The target is UPF0434 protein sS8_1138, from Gammaproteobacteria.

Target sequence: MDRKLLEILVCPICKGELLFRREQQELICKADRLAYPIRDDIPVMLENEARRISLEEYDALSVQG

Starting antibody Fv, with its heavy chain (HC) and light chain (LC) each numbered sequentially: VH: EVQLVQSGAEVKKPGSSVKVSCKASGGTDNRNLDSWVRQAPGQGLEWMGGIIPIFDTANYAQKFQGRVTITADESTSTAYMELSSLRSEDTAVYYCARLDIVWLDPTIWGQGTLVTVSS VL: NFMLTQPHSVSESPGKTVTISCTRSSGRLPRILVYWYQQRPGSAPTTVIYRGDERPSGVPDRFSGSIDSSSNSASLTISGLKTEDEADYYCQSLELFKMSLVFGGGTKLTVL

Predicted starting complex, target first:
């Protein structure tokens, strides 16, 4: 994943910053509780393609900061 | 809605240069790929190069490397394409096209600029 | 470093359905990076399909796009053909990290 491309990506819903999860190949919007997949090094920044994050997962992300 | 408005048609002599402008109005996303595409009479669409203004980095098709310079002025929301050492085969309509590389929204096209190279 | 190949021309009668193919020469063709443009004579291109299968606002639902991974190709399908659909159609994809676009050679659609 290109580091420069990661710097300009924002959540399509709230325009907020994204958390890059390298191992899961996901870009997470904590505010909207959505995980956008990265497929073949292409960020799929589409709401209907995103995984919804449970409250348990959300709480774990907030504690780790 | 974002619109791309290009500078007017030009008539140029062989050996000279042309600089075409492309001004964006009302855009909400400035993290786009501003591309330049030309079309000679009766021919298909030919990509010349593009720039992502935030990175200030242009990339050019090999065919045009050395003759084309693409720049952007973020303060005026305007991109430029300059083609040097013009020849008659450079006679074409030159389009700017804005691709949304963040959300992959529909491509926005300028109206085209006819550049005629004749003696 | 890939090419997109389209048929040079297709024709069909009004009211019928036509499909225009766009085949990538090497490497996988990602659906979301596929765009289709319509260009009527004397006019700038306009987007009729983006992300491989989505229509911009204002494009009739008789235009549709699809991807076939087995043939590594995209398709533009136009049903209920109208004489106004007579135009040139281009597929386009991109090398995202190289900031470069790749256009197909274009397909002239004739509505007889």
């Amino acid at each position: 994943m290109d580091r420069k491309l990661l710097e300009i990506l924002v959540c399509p819903i709230c325009k907020g910053e994204l958390l890059f999860r390298r191992e899961q190949q996901e870009l997470i919007c904590k505010a909207d509780r959505l995980a956008y997949p990265i497929r073949d090094d292409i960020p799929v920044m589409l709401e209907n393609e995103a995984r919804r994050i449970s409250l348990e997962e959300y709480d774990a992300l907030s504690v780790q900061g | 809605e974002v619109q791309l408005v290009q500078s007017g048609a030009e008539v140029k002599k062989p050996g000279s240069s042309v600089k075409v402008s492309c001004k964006a109005s009302g855009g909400t996303d400035n993290r786009n790929l501003d591309s330049w595409v030309r079309q000679a009479p009766g021919q298909g669409l030919e990509w010349m190069g593009g720039i992502i203004p935030i990175f200030d980095t242009a990339n050019y098709a090999q065919k045009f490397q050395g003759r084309v310079t693409i720049t952007a002025d973020e303060s005026t929301s305007t991109a430029y394409m300059e083609l040097s050492s013009l020849r008659s085969e450079d006679t074409a309509v030159y389009y700017c096209a804005r691709l949304d590389i963040v959300w992959l929204d529909p491509t926005i096209w300028g109206q085209g600029t006819l550049v005629t190279v004749s003696s | 470093n890939f090419m997109l190949t389209q048929p040079h021309s297709v024709s069909e009668s009004p009211g019928k359905t036509v499909t225009i193919s766009c085949t990538r020469s090497s490497g996988r063709l990602p659906r979301i990076l596929v765009y289709w443009y319509q260009q009527r004579p004397g006019s700038a291109p306009t987007t009729v399909i983006y992300r491989g299968d989505e229509r911009p606002s204002g494009v009739p639902d008789r235009f549709s796009g699809s991807i076939d991974s087995s043939s590594n190709s995209a398709s533009l399908t136009i049903s209920g053909l109208k004489t106004e659909d007579e135009a040139d159609y281009y597929c386009q994809s991109l090398e995202l990290f190289k900031m470069s676009l790749v256009f197909g050679g274009g397909t002239k659609l004739t509505v007889l």

All structures and outcomes here are computed predictions rather than measurements, and real binding may differ.

Q: Is complex formation favoured or disfavoured by tyrosine in place of LC Leu96?

A: Favoured, the prediction says. The starting design has no reliably modelled position on the target, whereas this mutant settles with Tyr96, in CDR-L3, against target Pro43. Aromatic rings often sit well on proline, which may help anchor the loop. The mutant becomes the baseline for further mutations.

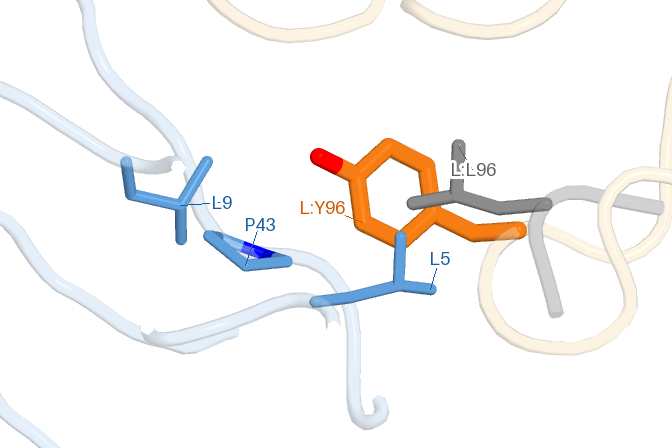
Tyrosine (orange) in place of LC Leu96 (gray), with target Leu5, Leu9 and Pro43 in blue. Only one of the repeated predictions is pictured each time, with dashes for its possible hydrogen bonds; the description keeps to bonds found in a majority of the models.

Q: Relative to the baseline, would valine in place of LC Tyr96 be expected to raise or lower binding?

A: Lower it, most likely. With the ring that rests on target Pro43 gone, the antibody's placement becomes uncertain again. Valine, like leucine, is a shorter, purely aliphatic side chain and apparently cannot do tyrosine's job. Tyr96 stays.

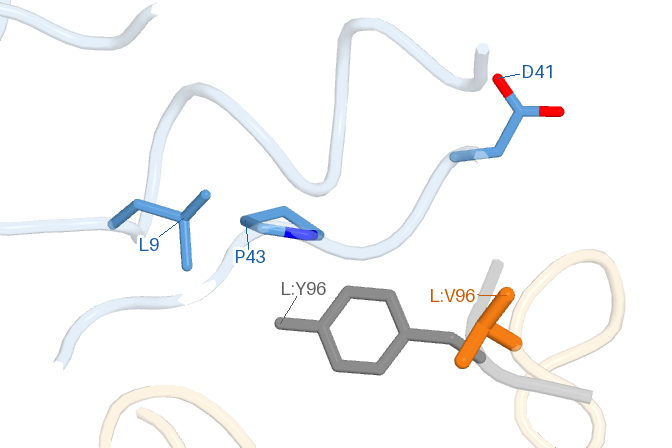
Valine in place of LC Tyr96, overlaid on the earlier design's pose, with target Leu9, Asp41 and Pro43.

Q: Would you keep or drop the mutant with valine in place of HC Ile54?

A: Either way; predicted binding doesn't shift. Both side chains lie against target Ile8 from CDR-H2, so isoleucine's extra carbon seems to add little. The baseline retains Ile54.

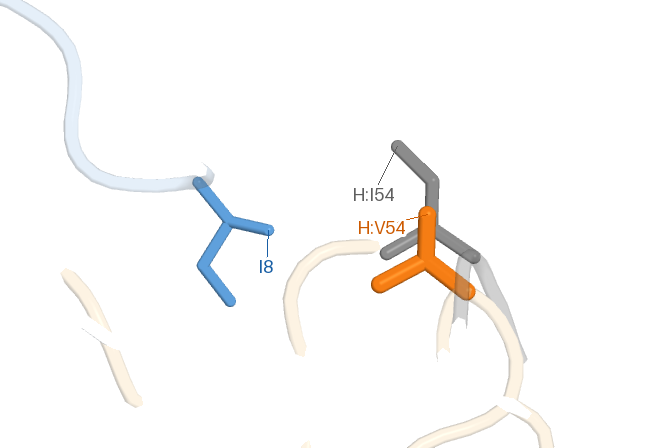
Valine in place of HC Ile54, with target Ile8.

Q: I'm curious: does asparagine in place of LC Phe97 hold the target more firmly than the baseline does?

A: Yes, far more firmly, as modelled. In CDR-L3, Phe97 leans on target Asp2, Leu5, Asp41 and Pro43, while Asn97 instead hydrogen-bonds to the backbone of both aspartates. A small amide probably suits this polar spot better than a hydrophobic ring does. Elsewhere, HC Val102 gains contact with target Ile8, and HC Trp103 forms a hydrogen bond to the backbone of target Val10. Asn97 joins the baseline.

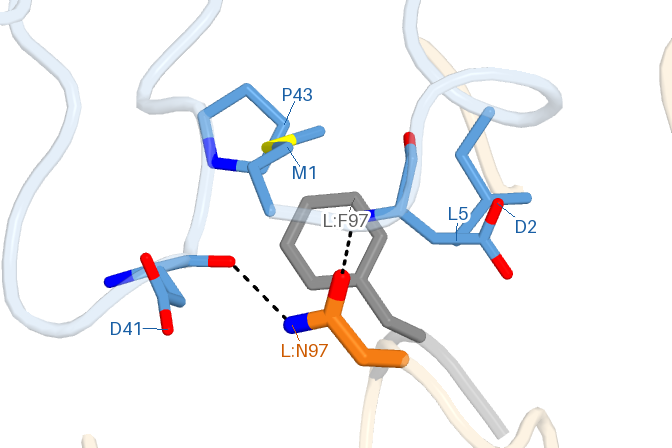
Asparagine in place of LC Phe97, with target Met1, Asp2, Leu5, Asp41 and Pro43.

Q: Should valine in place of HC Ile101 be considered a gain-of-binding mutation?

A: Yes, it is predicted to gain binding. Ile101, in CDR-H3, presses on target Ile8. Valine only grazes that residue, but HC Ile52 now reaches it. The smaller side chain may leave room for Ile8 to settle against CDR-H2. Val101 is carried forward.

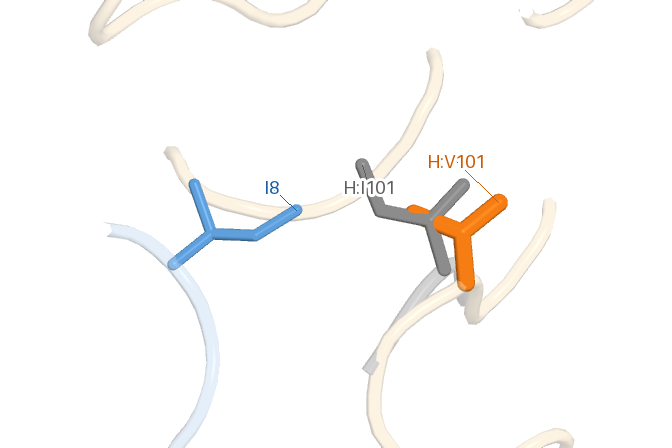
Valine in place of HC Ile101, with target Ile8.

Q: Is complex formation favoured or disfavoured by phenylalanine in place of LC Tyr96?

A: Strongly disfavoured, in the prediction. Phenylalanine keeps tyrosine's contacts with target Leu5 and Pro43 and adds target Ile42, while HC Ile52 loses target Ile8. The side chains differ only by a hydroxyl, so that group appears important, although no hydrogen bond from it to the target is seen to explain why. The baseline keeps tyrosine.

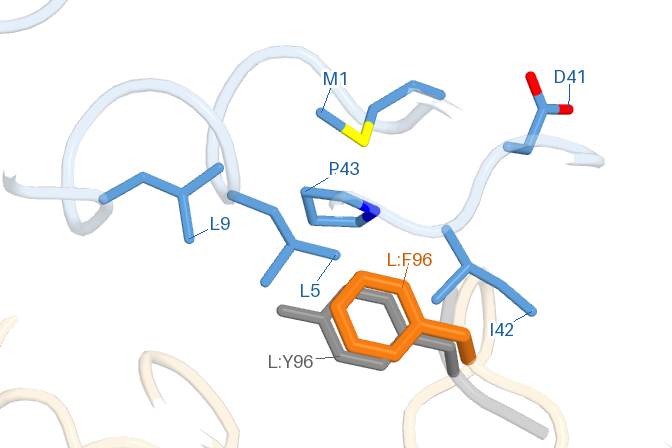
Phenylalanine in place of LC Tyr96, with target Met1, Leu5, Leu9, Asp41, Ile42 and Pro43.

Q: Relative to the baseline, would lysine in place of LC Arg31 be expected to raise or lower binding?

A: Neither; binding is expected to stay about the same. This CDR-L1 arginine forms a salt bridge with target Glu49, whereas lysine finds no lasting partner on the target. The bridge may be worth little, as is common when water competes for the charges. LC Arg31 remains.

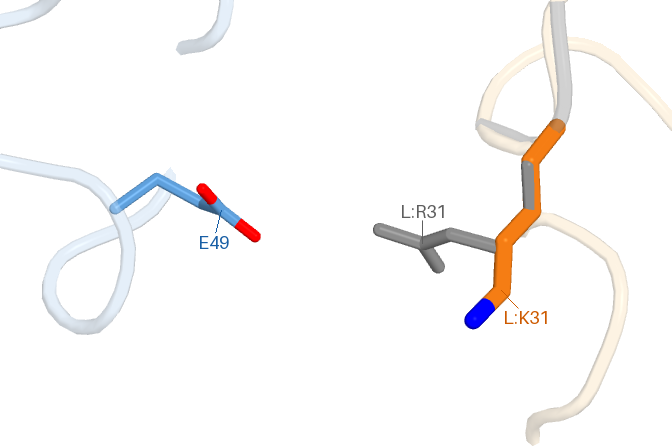
Lysine in place of LC Arg31, with target Glu49.

Q: Would you keep or drop the mutant with isoleucine in place of LC Arg51?

A: Drop it; predicted binding suffers badly. Either residue meets target Leu46 from CDR-L2, and in the mutant HC Leu104 touches that leucine too. However, HC Trp103 loses its hydrogen bond to the backbone of target Val10. Added hydrophobic contact seemingly cannot make up for arginine's reach or charge.

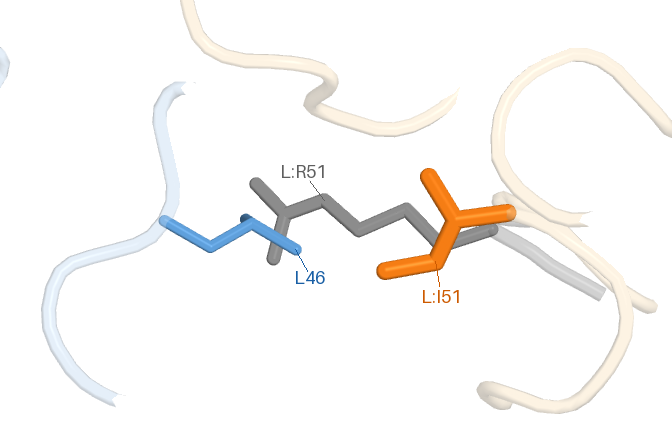
Isoleucine in place of LC Arg51, with target Leu46.

Q: I'd appreciate your insight: does methionine in place of LC Arg51 leave the target bound more firmly than the baseline does?

A: No, much less firmly, according to the prediction. Methionine is long and flexible and preserves the contact with target Leu46, so the contacts do not explain the drop. Taken with isoleucine, it suggests that arginine's charged tip supplies something a nonpolar chain cannot. Arg51 is retained.

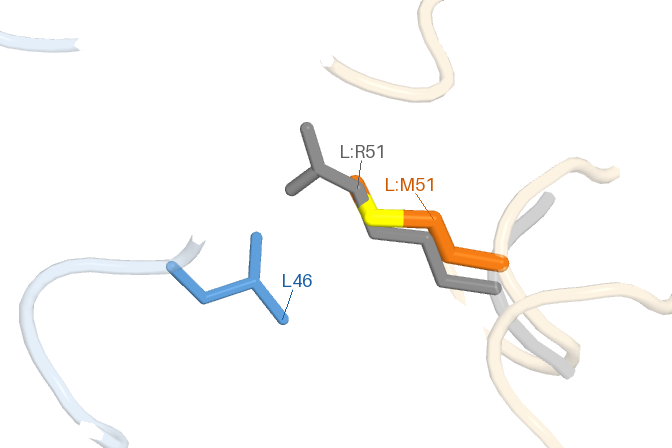
Methionine in place of LC Arg51, with target Leu46.

Q: Should lysine in place of LC Arg28 be considered a gain-of-binding mutation?

A: No, its computed effect is neutral. The salt bridge from Arg28 to target Asp40 disappears, and lysine makes no persistent contact with the target. This CDR-L1 bridge also looks dispensable, at least while the positive charge is preserved. The baseline is unchanged.

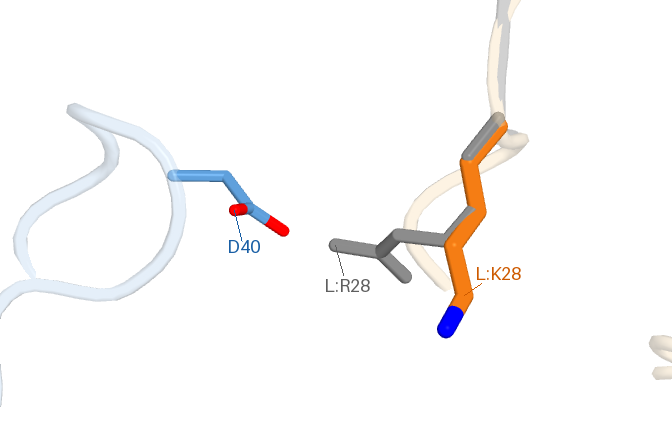
Lysine in place of LC Arg28, with target Asp40.

Q: Is complex formation favoured or disfavoured by tyrosine in place of HC Arg31?

A: Disfavoured, and by a wide predicted margin. In CDR-H1, both residues lie against target Ile8 and hydrogen-bond to its backbone, so the differences are elsewhere. HC Ile52 loses target Ile8, and HC Trp103 loses both its hydrogen bond to target Val10 and its contact with target Cys11. New contacts join HC Trp103 to target Met45 and LC Tyr96 to target Ile42. The bulky ring may nudge the interface into a poorer fit, and the mutation is set aside.

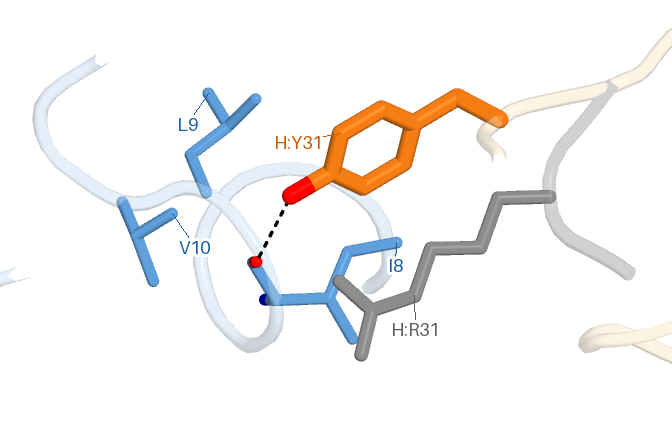
Tyrosine in place of HC Arg31, with the old binder overlaid on the new pose beside target Ile8, Leu9 and Val10.

Q: Relative to the baseline, would glycine in place of HC Trp103 be expected to raise or lower binding?

A: Lower it, most likely, and sharply. From CDR-H3, Trp103 spreads over target Val10, Cys11, Pro12 and Lys15 and hydrogen-bonds to the Val10 backbone. Glycine keeps no stable contact, and losing so broad an anchor probably explains the result. The surroundings of target Ile8 also rearrange: HC Asn30 and HC Ile54 touch it, HC Ile52 lets go, and HC Arg31 trades its hydrogen bond and packing there for contact with target Leu9. Trp103 stays.

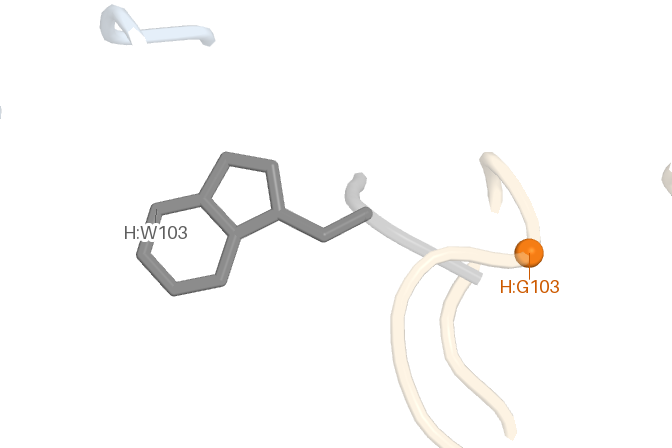
Glycine in place of HC Trp103, with the old binder overlaid on the new pose.

Q: Would you keep or drop the mutant with aspartate in place of LC Leu33?

A: Drop it; modelled binding suffers greatly. Both residues contact target Ile42 from CDR-L1, but aspartate sets a charge against a hydrophobic side chain, probably shedding water with little in return. LC Tyr96 also picks up target Ile42, while HC Trp103 slips off target Cys11.

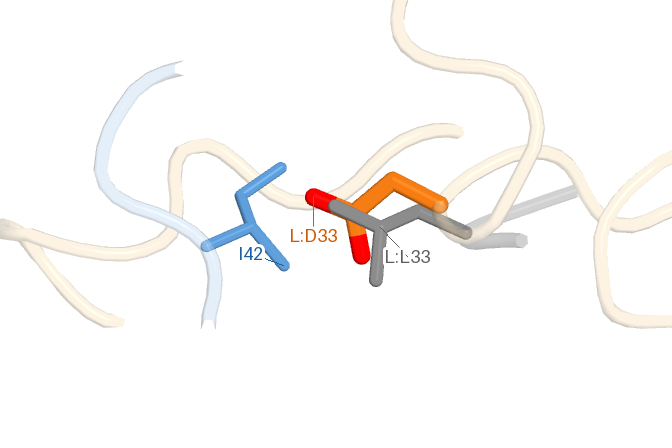
Aspartate in place of LC Leu33, with target Ile42.

Q: I'm curious: does proline in place of LC Arg51 hold the target more firmly than the baseline does?

A: No, the predicted hold is far weaker. Arginine rests on target Leu46, whereas the proline mutant cannot be placed on the target with any certainty. Like isoleucine and methionine, proline lacks the charged tip, and its constrained backbone may also distort CDR-L2. The baseline keeps Arg51.

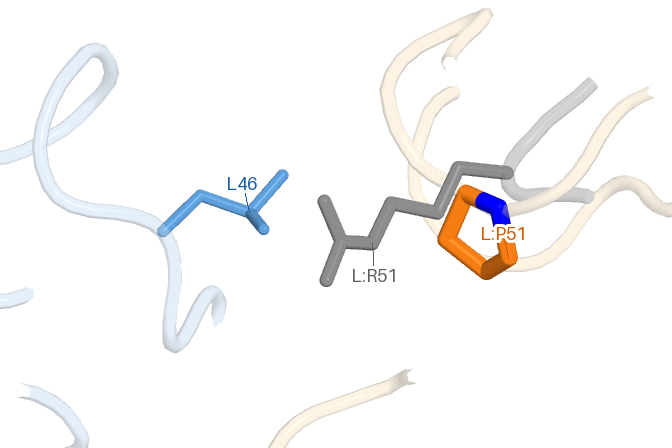
Proline in place of LC Arg51, with target Leu46.

Q: Should tyrosine in place of HC Val101 be considered a gain-of-binding mutation?

A: No, it is expected to lose binding. Where valine just brushes target Ile8, tyrosine lies against both Ile8 and target Leu5, but HC Ile52 loses its own contact with Ile8. That contact is also absent with isoleucine at HC 101, suggesting that bulk here keeps the target from seating against CDR-H2. Val101 remains.

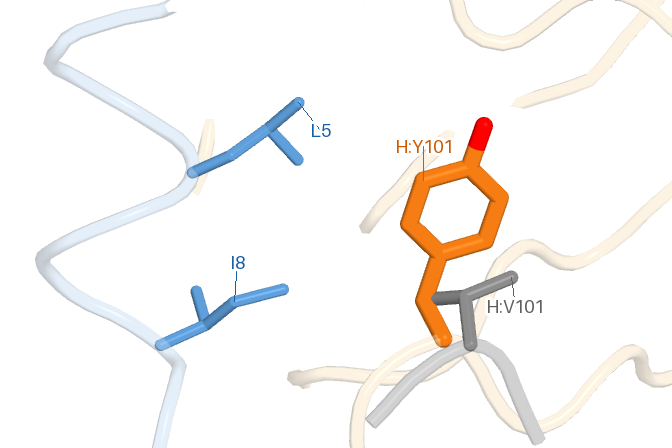
Tyrosine in place of HC Val101, with target Leu5 and Ile8.

Q: Is complex formation favoured or disfavoured by valine in place of HC Thr57?

A: Neither; predicted formation is essentially unaffected. These similarly shaped side chains both just skim target Lys4 from CDR-H2, so threonine's hydroxyl seems to matter little. The baseline retains Thr57.

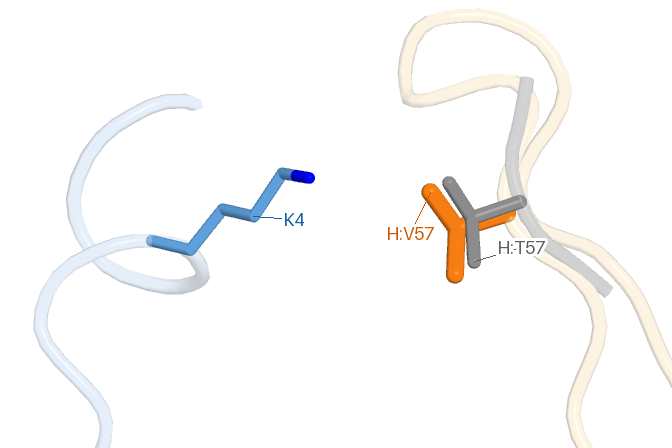
Valine in place of HC Thr57, with target Lys4.

The best design overall carries tyrosine in place of LC Leu96, asparagine in place of LC Phe97 and valine in place of HC Ile101. Its interface is modelled with confidence, and it is predicted to bind far better than the starting design.

Final sequence: VH: EVQLVQSGAEVKKPGSSVKVSCKASGGTDNRNLDSWVRQAPGQGLEWMGGIIPIFDTANYAQKFQGRVTITADESTSTAYMELSSLRSEDTAVYYCARLDVVWLDPTIWGQGTLVTVSS VL: NFMLTQPHSVSESPGKTVTISCTRSSGRLPRILVYWYQQRPGSAPTTVIYRGDERPSGVPDRFSGSIDSSSNSASLTISGLKTEDEADYYCQSLEYNKMSLVFGGGTKLTVL

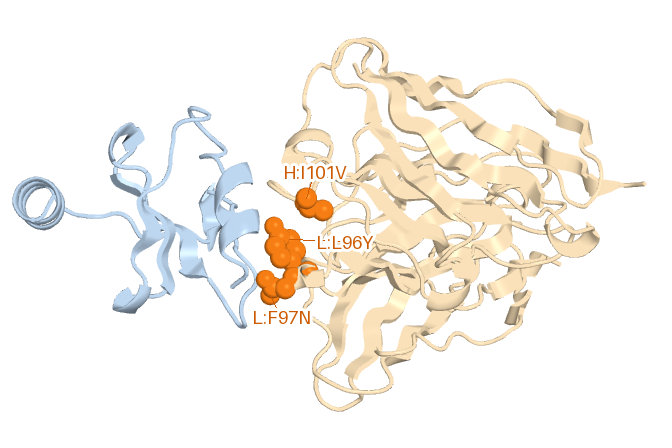
The final complex, with the target in pale blue, the binder in pale orange and the side chains that differ from the start as orange spheres.

Against this target, the predictions favour a binder that covers hydrophobic side chains and hydrogen-bonds to the nearby backbone. They favour tryptophan at HC 103, spanning target Val10, Cys11, Pro12 and Lys15, and a snug site for target Ile8 made from HC Arg31, Ile52, Phe55 and Val102. Beside that site, a compact valine at HC 101 fares better than larger residues that touch more of the target.

On the LC, they favour tyrosine at 96, hydroxyl included, against target Leu5 and Pro43, and a small amide at 97 for the backbone of target Asp2 and Asp41. They also favour a nonpolar leucine at LC 33 against target Ile42, and arginine at LC 51 beside target Leu46. Conservative mutations at HC 54 and 57, or at the salt-bridging LC 28 and 31, are each tolerated.

The predictions argue against stripping HC 103 of its side chain, putting tyrosine at HC 31 or 101, setting a negative charge against target Ile42, or exchanging LC Arg51 or Tyr96 for a purely nonpolar residue, even when the local contacts survive.